The target is an S-protein homolog from Maleae.

Target sequence: MKGTILRQFSYSLLLLVFSICPSTSDIFPGKKHFVRVVNDLEAKRLDVHCYSADDVIDRTLSTKGEQLEFEFRSVVNTYWNCSMNSVVGHVEIEAYISEDPLIDECGGVHCIWNAREDGIYLYRIKHSDYVKKYDWIPKPLRVRSIKRNVRP

Starting minibinder sequence: QREALLELEELVRSVMAGGGPEFVREGEELLAELEELMPAAEADPDDRDYKMRYRPTHHETRMLAKRLAAAQ

Modelled complex:
């Protein structure tokens, strides 16, 4: 009886502590977050394809300094992946993942990605610096095209 | 994460049942990917390689379902 009462009281206390968070916040739309992709390549085009569970955004960033930024509301299962294609290569990145250490690295409501010659960098807002997160995967040679263009 | 893959599989099969040959073909490709993902999800659902395969499959499945709904 004593152990049962203590266990029930402990569960009730834990439920009370966890139920302090207002449940009304669960019925509001998710917080606004942003992904930004910046073409930081010298005189090179960057093709960007981003997707979530239900959305697709395509953009060509023709020159250095051009950027794509989009907003979304983040809930517990929100993700945005972005694939990038350029003459230096291709890559797919995790641009935003809800409740992931990446969000702490971004340091604000913006996750900012710079495509550079040697990889894809995250701008860390709270540190005011860049960290390389991804390497380019080089494009394979087009064997059929090379064969057709090569003279014996 | 196994349960999430089974829910996606159910959705793919529902789309295949409701759609024509194009939906069946695309659905079979998604089912093949889901079958390959299952052991990876059971081993480590937080593995980056698994997640990078899961998310496009999840996205493509939901887009296929939306395409069927728009066609009806």
């Amino acid at each position: 009886m004593k152990g049962t009462i203590l266990r029930q009281f402990s569960y009730s206390l834990l439920l009370l502590v966890f139920s302090i968070c207002p449940s009304t916040s669960d019925i509001f739309p998710g917080k606004k977050h942003f992904v930004r992709v910046v073409n930081d390549l010298e005189a090179k085009r960057l093709d960007v394809h981003c997707y979530s569970a239900d959305d697709v955004i395509d953009r060509t960033l023709s020159t250095k300094g051009e950027q794509l930024e989009f907003e979304f509301r983040s809930v517990v299962n929100t993700y945005w992946n972005c694939s990038m294609n350029s003459v230096v290569g291709h890559v797919e990145i995790e641009a935003y993942i809800s409740e992931d250490p990446l969000i702490d690295e971004c340091g604000g409501v913006h996750c900012i990605w710079n495509a550079r010659e040697d990889g894809i960098y995250l701008y860390r807002i709270k540190h005011s610096d860049y960290v390389k997160k991804y390497d380019w995967i080089p494009k394979p040679l087009r064997v059929r095209s090379i064969k057709r263009n090569v003279r014996p | 994460q196994r349960e999430a893959l089974l829910e996606l599989e159910e959705l793919v099969r529902s789309v295949m049942a409701g759609g024509g040959p194009e939906f069946v073909r695309e659905g079979e490709e998604l089912l093949a990917e889901l079958e390959e993902l299952m052991p990876a999800a059971e081993a480590d659902p937080d593995d980056r390689d698994y997640k990078m395969r899961y998310r496009p499959t999840h996205h493509e499945t939901r887009m296929l379902a939306k395409r069927l709904a728009a066609a009806q």

The structures and binding changes described here are a computer model's predictions for each variant, not measurements.

## Mutant 1: P56H

In the binder's third helix, P56 rests against target Y51. How does P56H compare with the starting design, the first baseline?

Result: Predicted affinity increases, and this mutant becomes the baseline. H56 hydrogen-bonds to target E92. The binder shifts, gaining a salt bridge from its R48 to target D100 while losing one from its R55 to target E94. Histidine probably helps by supplying a hydrogen-bond donor, which proline lacks, and may also ease strain in the helix.

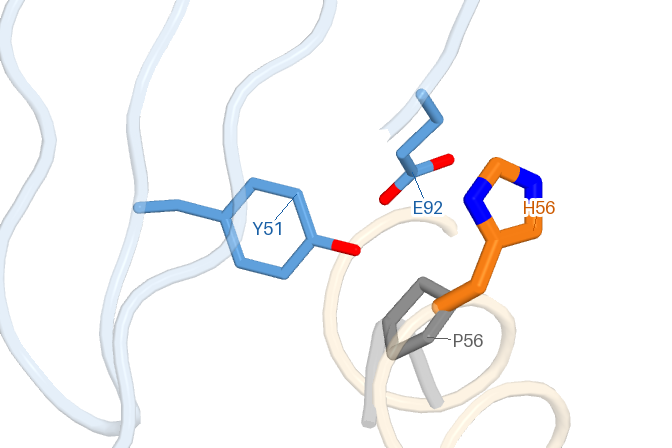
P56H near target Y51 and E92, with the old side chain gray, the new one orange and target residues blue. Here and below, any dashes link polar atoms that lie close in one sampled model; the description keeps to bonds found in a majority of the models.

## Mutant 2: H59D

One helical turn along, binder H59 hydrogen-bonds to target H49 and lies against Y51. What does H59D do?

Result: Predicted affinity decreases sharply, and the model finds no reliable placement for the binder. A negative charge may be unwelcome so near the target's acidic D54 and D55.

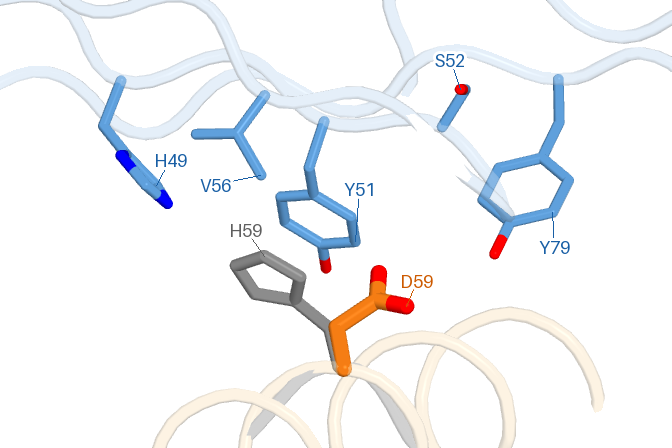
H59D overlaid on the baseline pose, near target H49, Y51 and V56.

## Mutant 3: R62F

Binder R62, further along helix 3, only grazes target A53 and D54. What follows from R62F?

Result: The replacement is predicted to diminish binding. The binder moves, and F62 meets target I20 in a hydrophobic stretch near the N-terminus. A nonpolar ring may be a poorer match than arginine for the acidic loop around target D54.

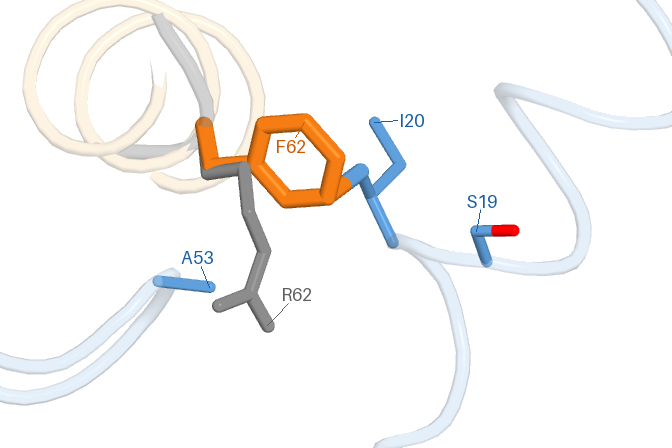
R62F near target S19, I20 and A53, with the old binder overlaid on the new pose.

## Mutant 4: R55K

Binder R55, in helix 3, leans on target Y79. How does R55K, which keeps the positive charge, fare?

Result: Predicted affinity decreases. K55 still touches target Y79, adding a backbone hydrogen bond to it and a salt bridge to E94. However, the binder shifts, and its R48 and H56 lose their links to target D100 and E92. Those losses may outweigh the local gains.

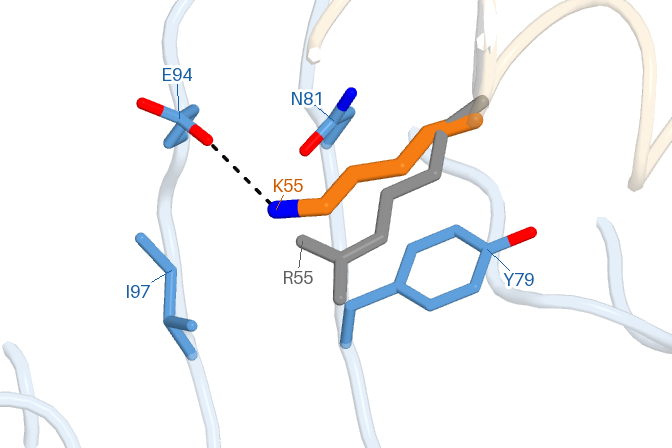
R55K beside target Y79, N81, E94 and I97.

## Mutant 5: R55V

What if the same arginine against target Y79 undergoes the replacement R55V?

Result: Predicted affinity decreases steeply, and no dependable complex emerges. Valine is short, branched and uncharged, so it probably cannot reproduce the contact that arginine's long side chain and flat, charged tip make with an aromatic ring.

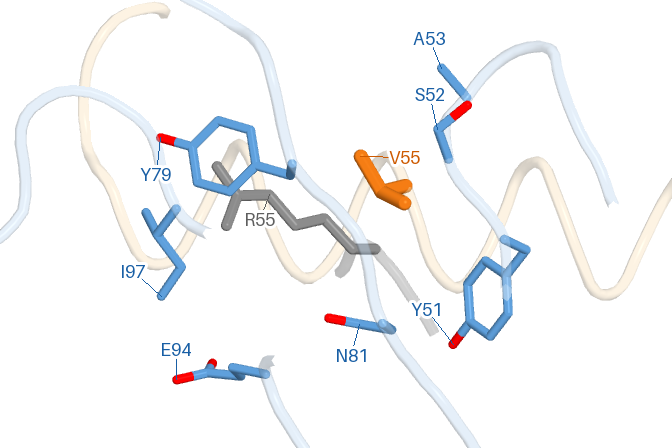
R55V with target residues including Y79, E94 and I97.

## Mutant 6: R48N

Binder R48, early in helix 3, forms salt bridges with target E94 and D100. What is the effect of R48N?

Result: This mutant is predicted to diminish binding. N48 makes no lasting contact with the target, and the repositioned binder loses the hydrogen bonds from its H56 and H59 to target E92 and H49. Asparagine seems to lack the reach and charge that this acidic patch rewards.

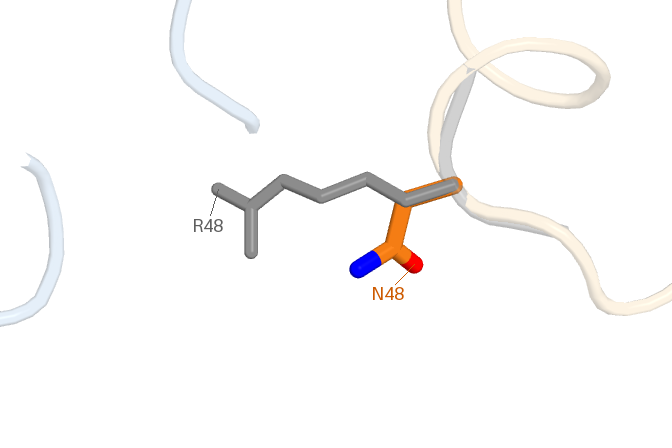
R48N, with the old binder overlaid on the new pose and no target residue close enough to draw.

## Mutant 7: R48Y, R55T, H59Y

Binder R48 pairs with target E94 and D100, binder R55 touches target Y79, and binder H59 meets target H49 and Y51. How do R48Y, R55T and H59Y perform together?

Result: A large decrease in affinity is predicted, with the binder's position left uncertain. Losing two positive charges facing an acidic surface is a plausible cause, but no single replacement can be blamed.

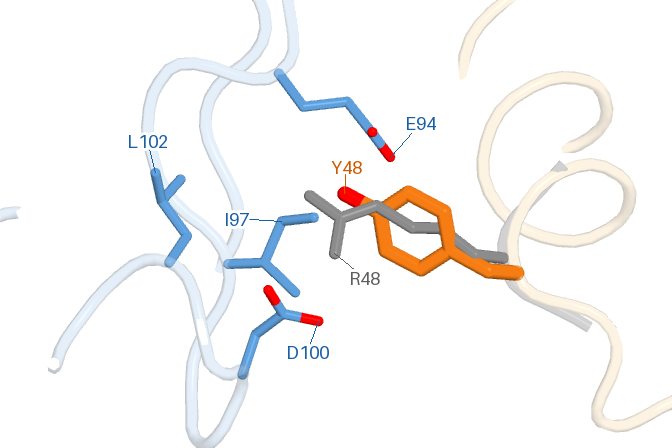
R48Y overlaid on the baseline pose, near target E94, I97, D100 and L102.

## Mutant 8: L34I

Binder L34 sits in helix 2 and has no consistent contact with the target. What does L34I do?

Result: Predicted affinity is essentially unchanged, and the baseline stays. I34 also keeps clear of the target, so this exchange of similar hydrophobic residues probably goes unnoticed at the interface.

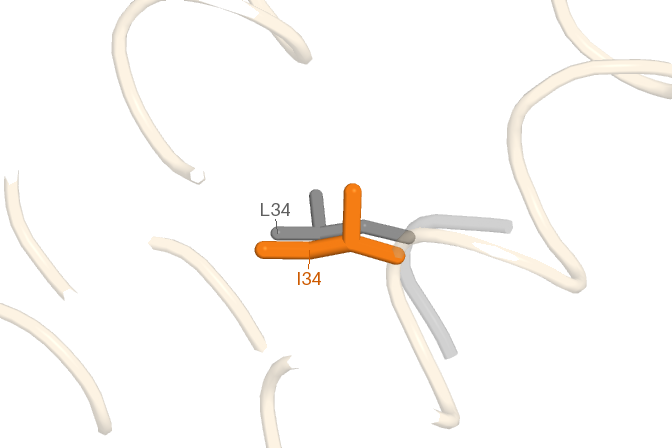
L34I, with no target residue close enough to draw.

## Mutant 9: R48K, R55K, R62A

Three binder arginines face the target: R48 at E94 and D100, R55 at Y79, and R62 loosely at A53 and D54. What happens with R48K, R55K and R62A?

Result: The combination is predicted to diminish binding greatly, and no credible docking remains. R55K was unfavorable alone and may contribute, but the other two replacements cannot be judged separately.

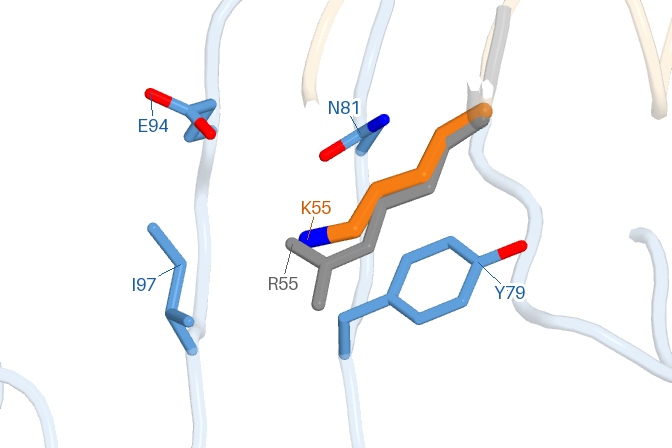
R55K near target Y79, N81, E94 and I97.

## Mutant 10: H59S

Binder H59 still contacts target H49 and Y51. How does H59S compare?

Result: The replacement is predicted to boost binding, and it joins P56H in the baseline. S59 keeps the contact with target Y51 and hydrogen-bonds to the backbone of S52. As the binder shifts, its R55 regains the salt bridge to target E94, while its H56 lets go of target E92. Unlike aspartate, serine offers a small polar group without a charge, which may suit this spot.

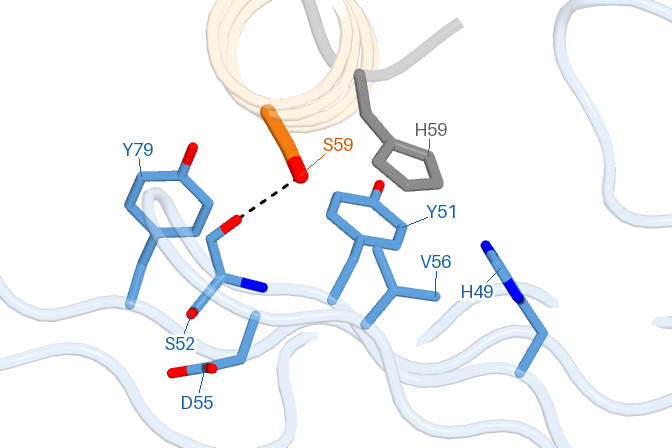
H59S near target H49, Y51, S52 and D55.

## Mutant 11: L30P

In helix 2, binder L30 makes no persistent target contact. What comes of L30P?

Result: Predicted affinity holds about level, and the replacement is not kept. P30 does not engage the target either, though the binder shifts and its R48 settles against target E94. Proline usually disrupts helices, so this says little about how well the binder would fold.

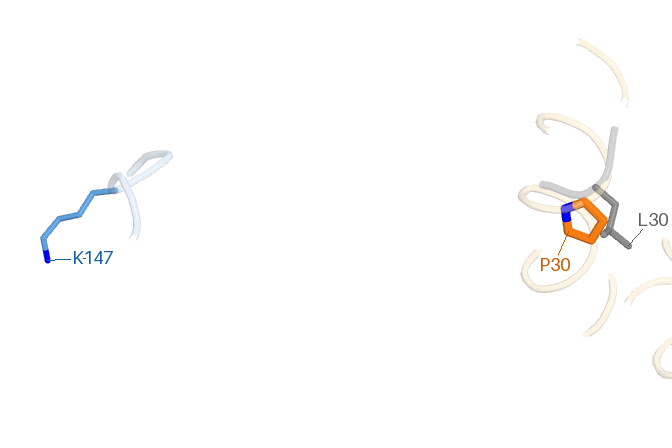
L30P with target K147.

## Mutant 12: R48K, M52F, S59H

Binder R48 contacts target E94 and Y134. Binder M52, also in helix 3, lies across target E92, I93, E94 and Y134, and binder S59 meets target Y51 and S52. What do R48K, M52F and S59H do together?

Result: Predicted affinity increases greatly, and all three enter the baseline. K48 forms a salt bridge with target D100, although it sits near the like charge of R148. F52 spans target E92, E94, I146, K147 and R148, and H59 again bonds to target H49. In the shifted complex, binder E29 and D49 pair with target R142 and R148.

Engaging the target's basic C-terminal tail probably explains the gain. Because S59H restores the earlier histidine, this design differs from mutant 1 only by R48K and M52F, which points to that pair without separating them.

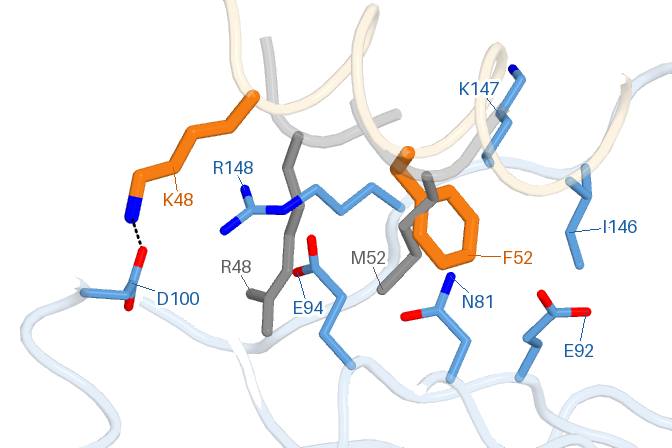
M52F and R48K near target E92, E94, D100, I146, K147 and R148.

## Mutant 13: R55Y

In this baseline, binder R55 again rests on target Y79. How does R55Y fare?

Result: Predicted affinity decreases markedly. Y55 still touches target Y79, but the binder moves, and its E29 and K48 lose contact with target R142 and R148. Touching the ring is apparently not enough, and arginine's shape and charge may both matter.

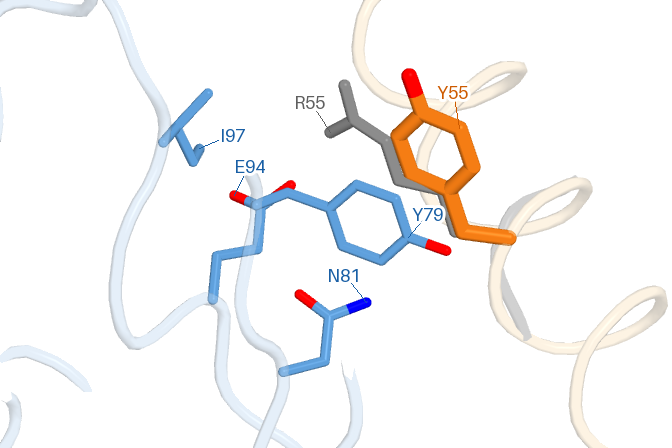
R55Y beside target Y79, N81, E94 and I97.

## Mutant 14: K48L, R53Q, R62F

Along helix 3, binder K48 contacts target D100 and R148, binder R53 brushes target I146, and binder R62 hydrogen-bonds to the backbone of target A53. What follows from K48L, R53Q and R62F?

Result: Together they are predicted to diminish binding, and the binder docks differently. L48 touches target E94, Q53 has no stable partner, and F62 meets target L14, F18 and A53. R62F was unfavorable alone, and leucine cannot form a salt bridge, so either may contribute.

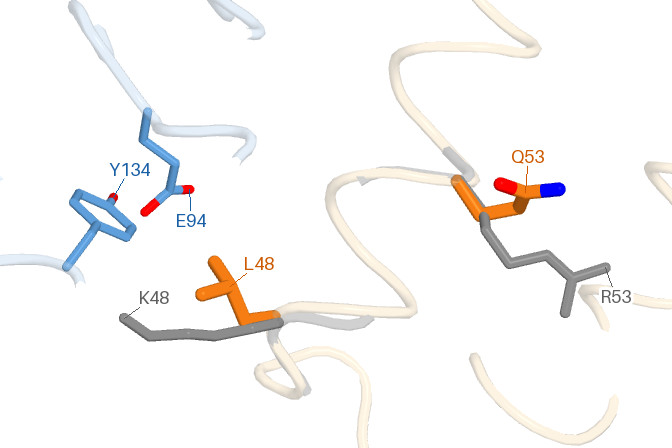
K48L and R53Q near target E94 and Y134, with the old binder overlaid on the new pose.

## Mutant 15: E26S, F52I, R62I

Binder E26, in helix 2, has no regular target contact. Binder F52 spans target E92, E94 and the tail, and binder R62 bonds to target A53. What is the effect of E26S, F52I and R62I?

Result: Predicted affinity decreases. S26 stays off the target, I62 touches target A53 and D54, and I52 reaches only target E92, I93 and E94. The salt bridges from binder E29 and K48 also disappear. Isoleucine at 52 may be too small to hold the tail, though its effect is not isolated.

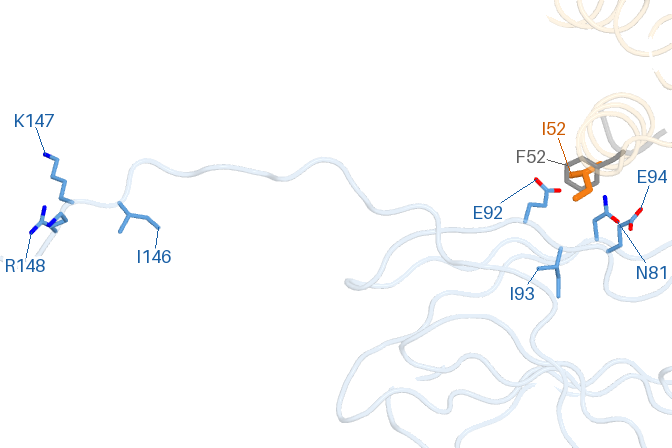
F52I with target residues including E92, E94, I146 and R148.

## Mutant 16: F52N

Binder F52 lies against target E92, E94, I146, K147 and R148. What does F52N do alone?

Result: It is predicted to diminish binding severely, leaving the binder without a well-defined placement. Small, polar asparagine probably cannot replace the broad nonpolar surface that the ring offers to target I146 and the carbon chains of its charged neighbors.

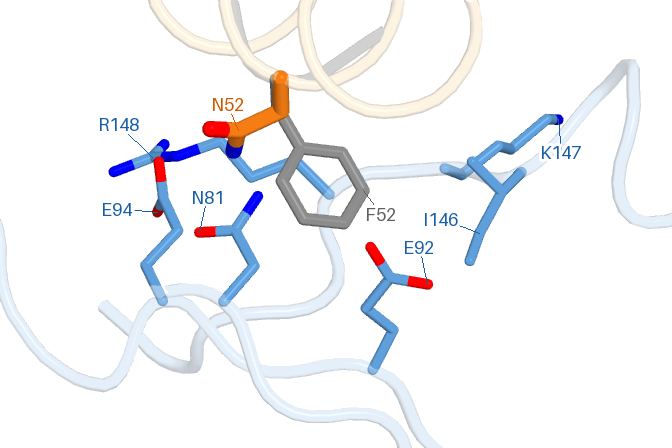
F52N overlaid on the baseline pose, near target E92, E94, I146, K147 and R148.

## Mutant 17: R53I, R55E, R62A

Binder R53 skims target I146, binder R55 leans on target Y79, and binder R62 bonds to target A53. How do R53I, R55E and R62A compare?

Result: Predicted affinity decreases heavily. The binder takes another orientation, with I53 against target H110, I112, Y123 and I125, while E55 and A62 lack lasting contacts. Reversing the charge near target E94 is a likely factor, but the three effects are entangled.

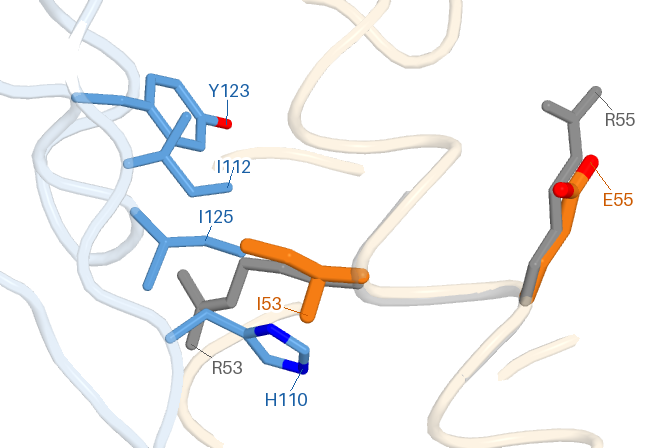
R53I and R55E with target H110, I112, Y123 and I125, the old binder overlaid on the new pose.

## Mutant 18: E29Y, R55A, H59F

From helix 2, binder E29 forms a salt bridge with target R142 and touches R144. Binder R55 meets target Y79, and binder H59 meets target H49 and Y51. What happens with E29Y, R55A and H59F?

Result: A steep decrease in affinity is predicted, and the model cannot settle on a complex. Removing a salt bridge, a long side chain and a hydrogen-bonding group at once probably weakens several anchors.

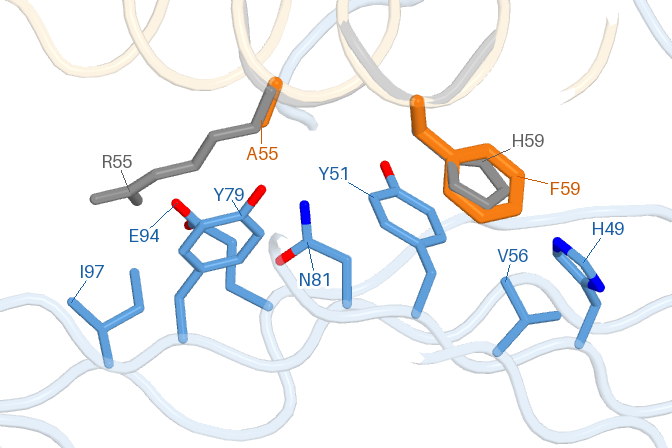
H59F and R55A overlaid on the baseline pose, near target H49, Y51, Y79 and E94.

## Mutant 19: E33N

Binder E33, in helix 2, lightly touches target R144 and S145. What does E33N do?

Result: Predicted affinity hardly changes, so the baseline stays. N33 hydrogen-bonds to the backbone of target R144, but this bond at the rim may merely offset the lost attraction between glutamate and the basic tail.

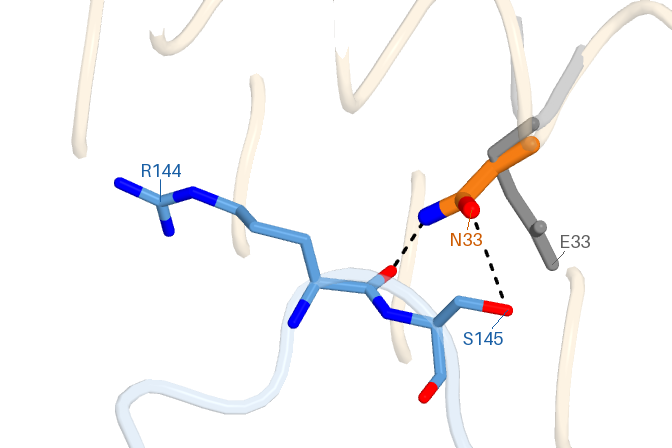
E33N beside target R144 and S145.

## What the target wants

The best design is mutant 12. It differs from the start by R48K, M52F and P56H, and its predicted affinity is far higher.

Final sequence: QREALLELEELVRSVMAGGGPEFVREGEELLAELEELMPAAEADPDDKDYKFRYRHTHHETRMLAKRLAAAQ

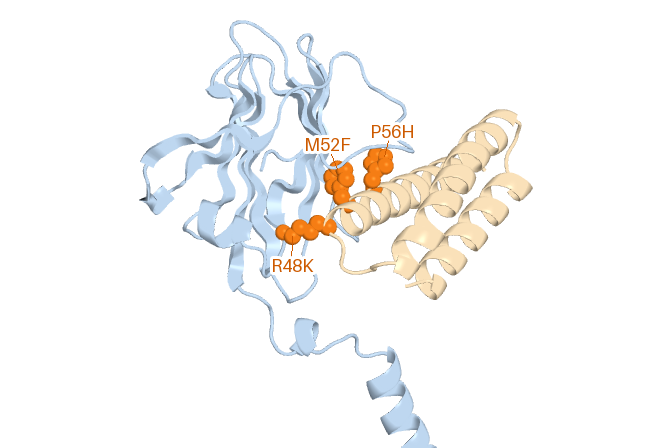
The final complex, with the target pale blue, the binder pale orange and the side chains that differ from the start as orange spheres.

The predictions favor an interface carried by binder helix 3. Position 52 suits a large hydrophobic side chain, with phenylalanine bridging target E92 and E94 to the tail at I146 through R148. Position 55 prefers arginine against target Y79, since every mutant that replaces it loses predicted affinity. Position 48 favors a long positive side chain near target D100, and position 56 favors histidine over proline beside target E92.

Binder position 59 accepts histidine or serine next to target Y51, and position 62 does best with arginine near target A53. Acidic binder residues at 29 and 49 complement target R142 and R148, although neither is tested alone.

The predictions argue against aspartate at binder position 59, asparagine at 48 or 52, phenylalanine at 62 and any of the tested substitutes for R55. Single replacements at 30, 33 and 34 in helix 2 offer no clear gain.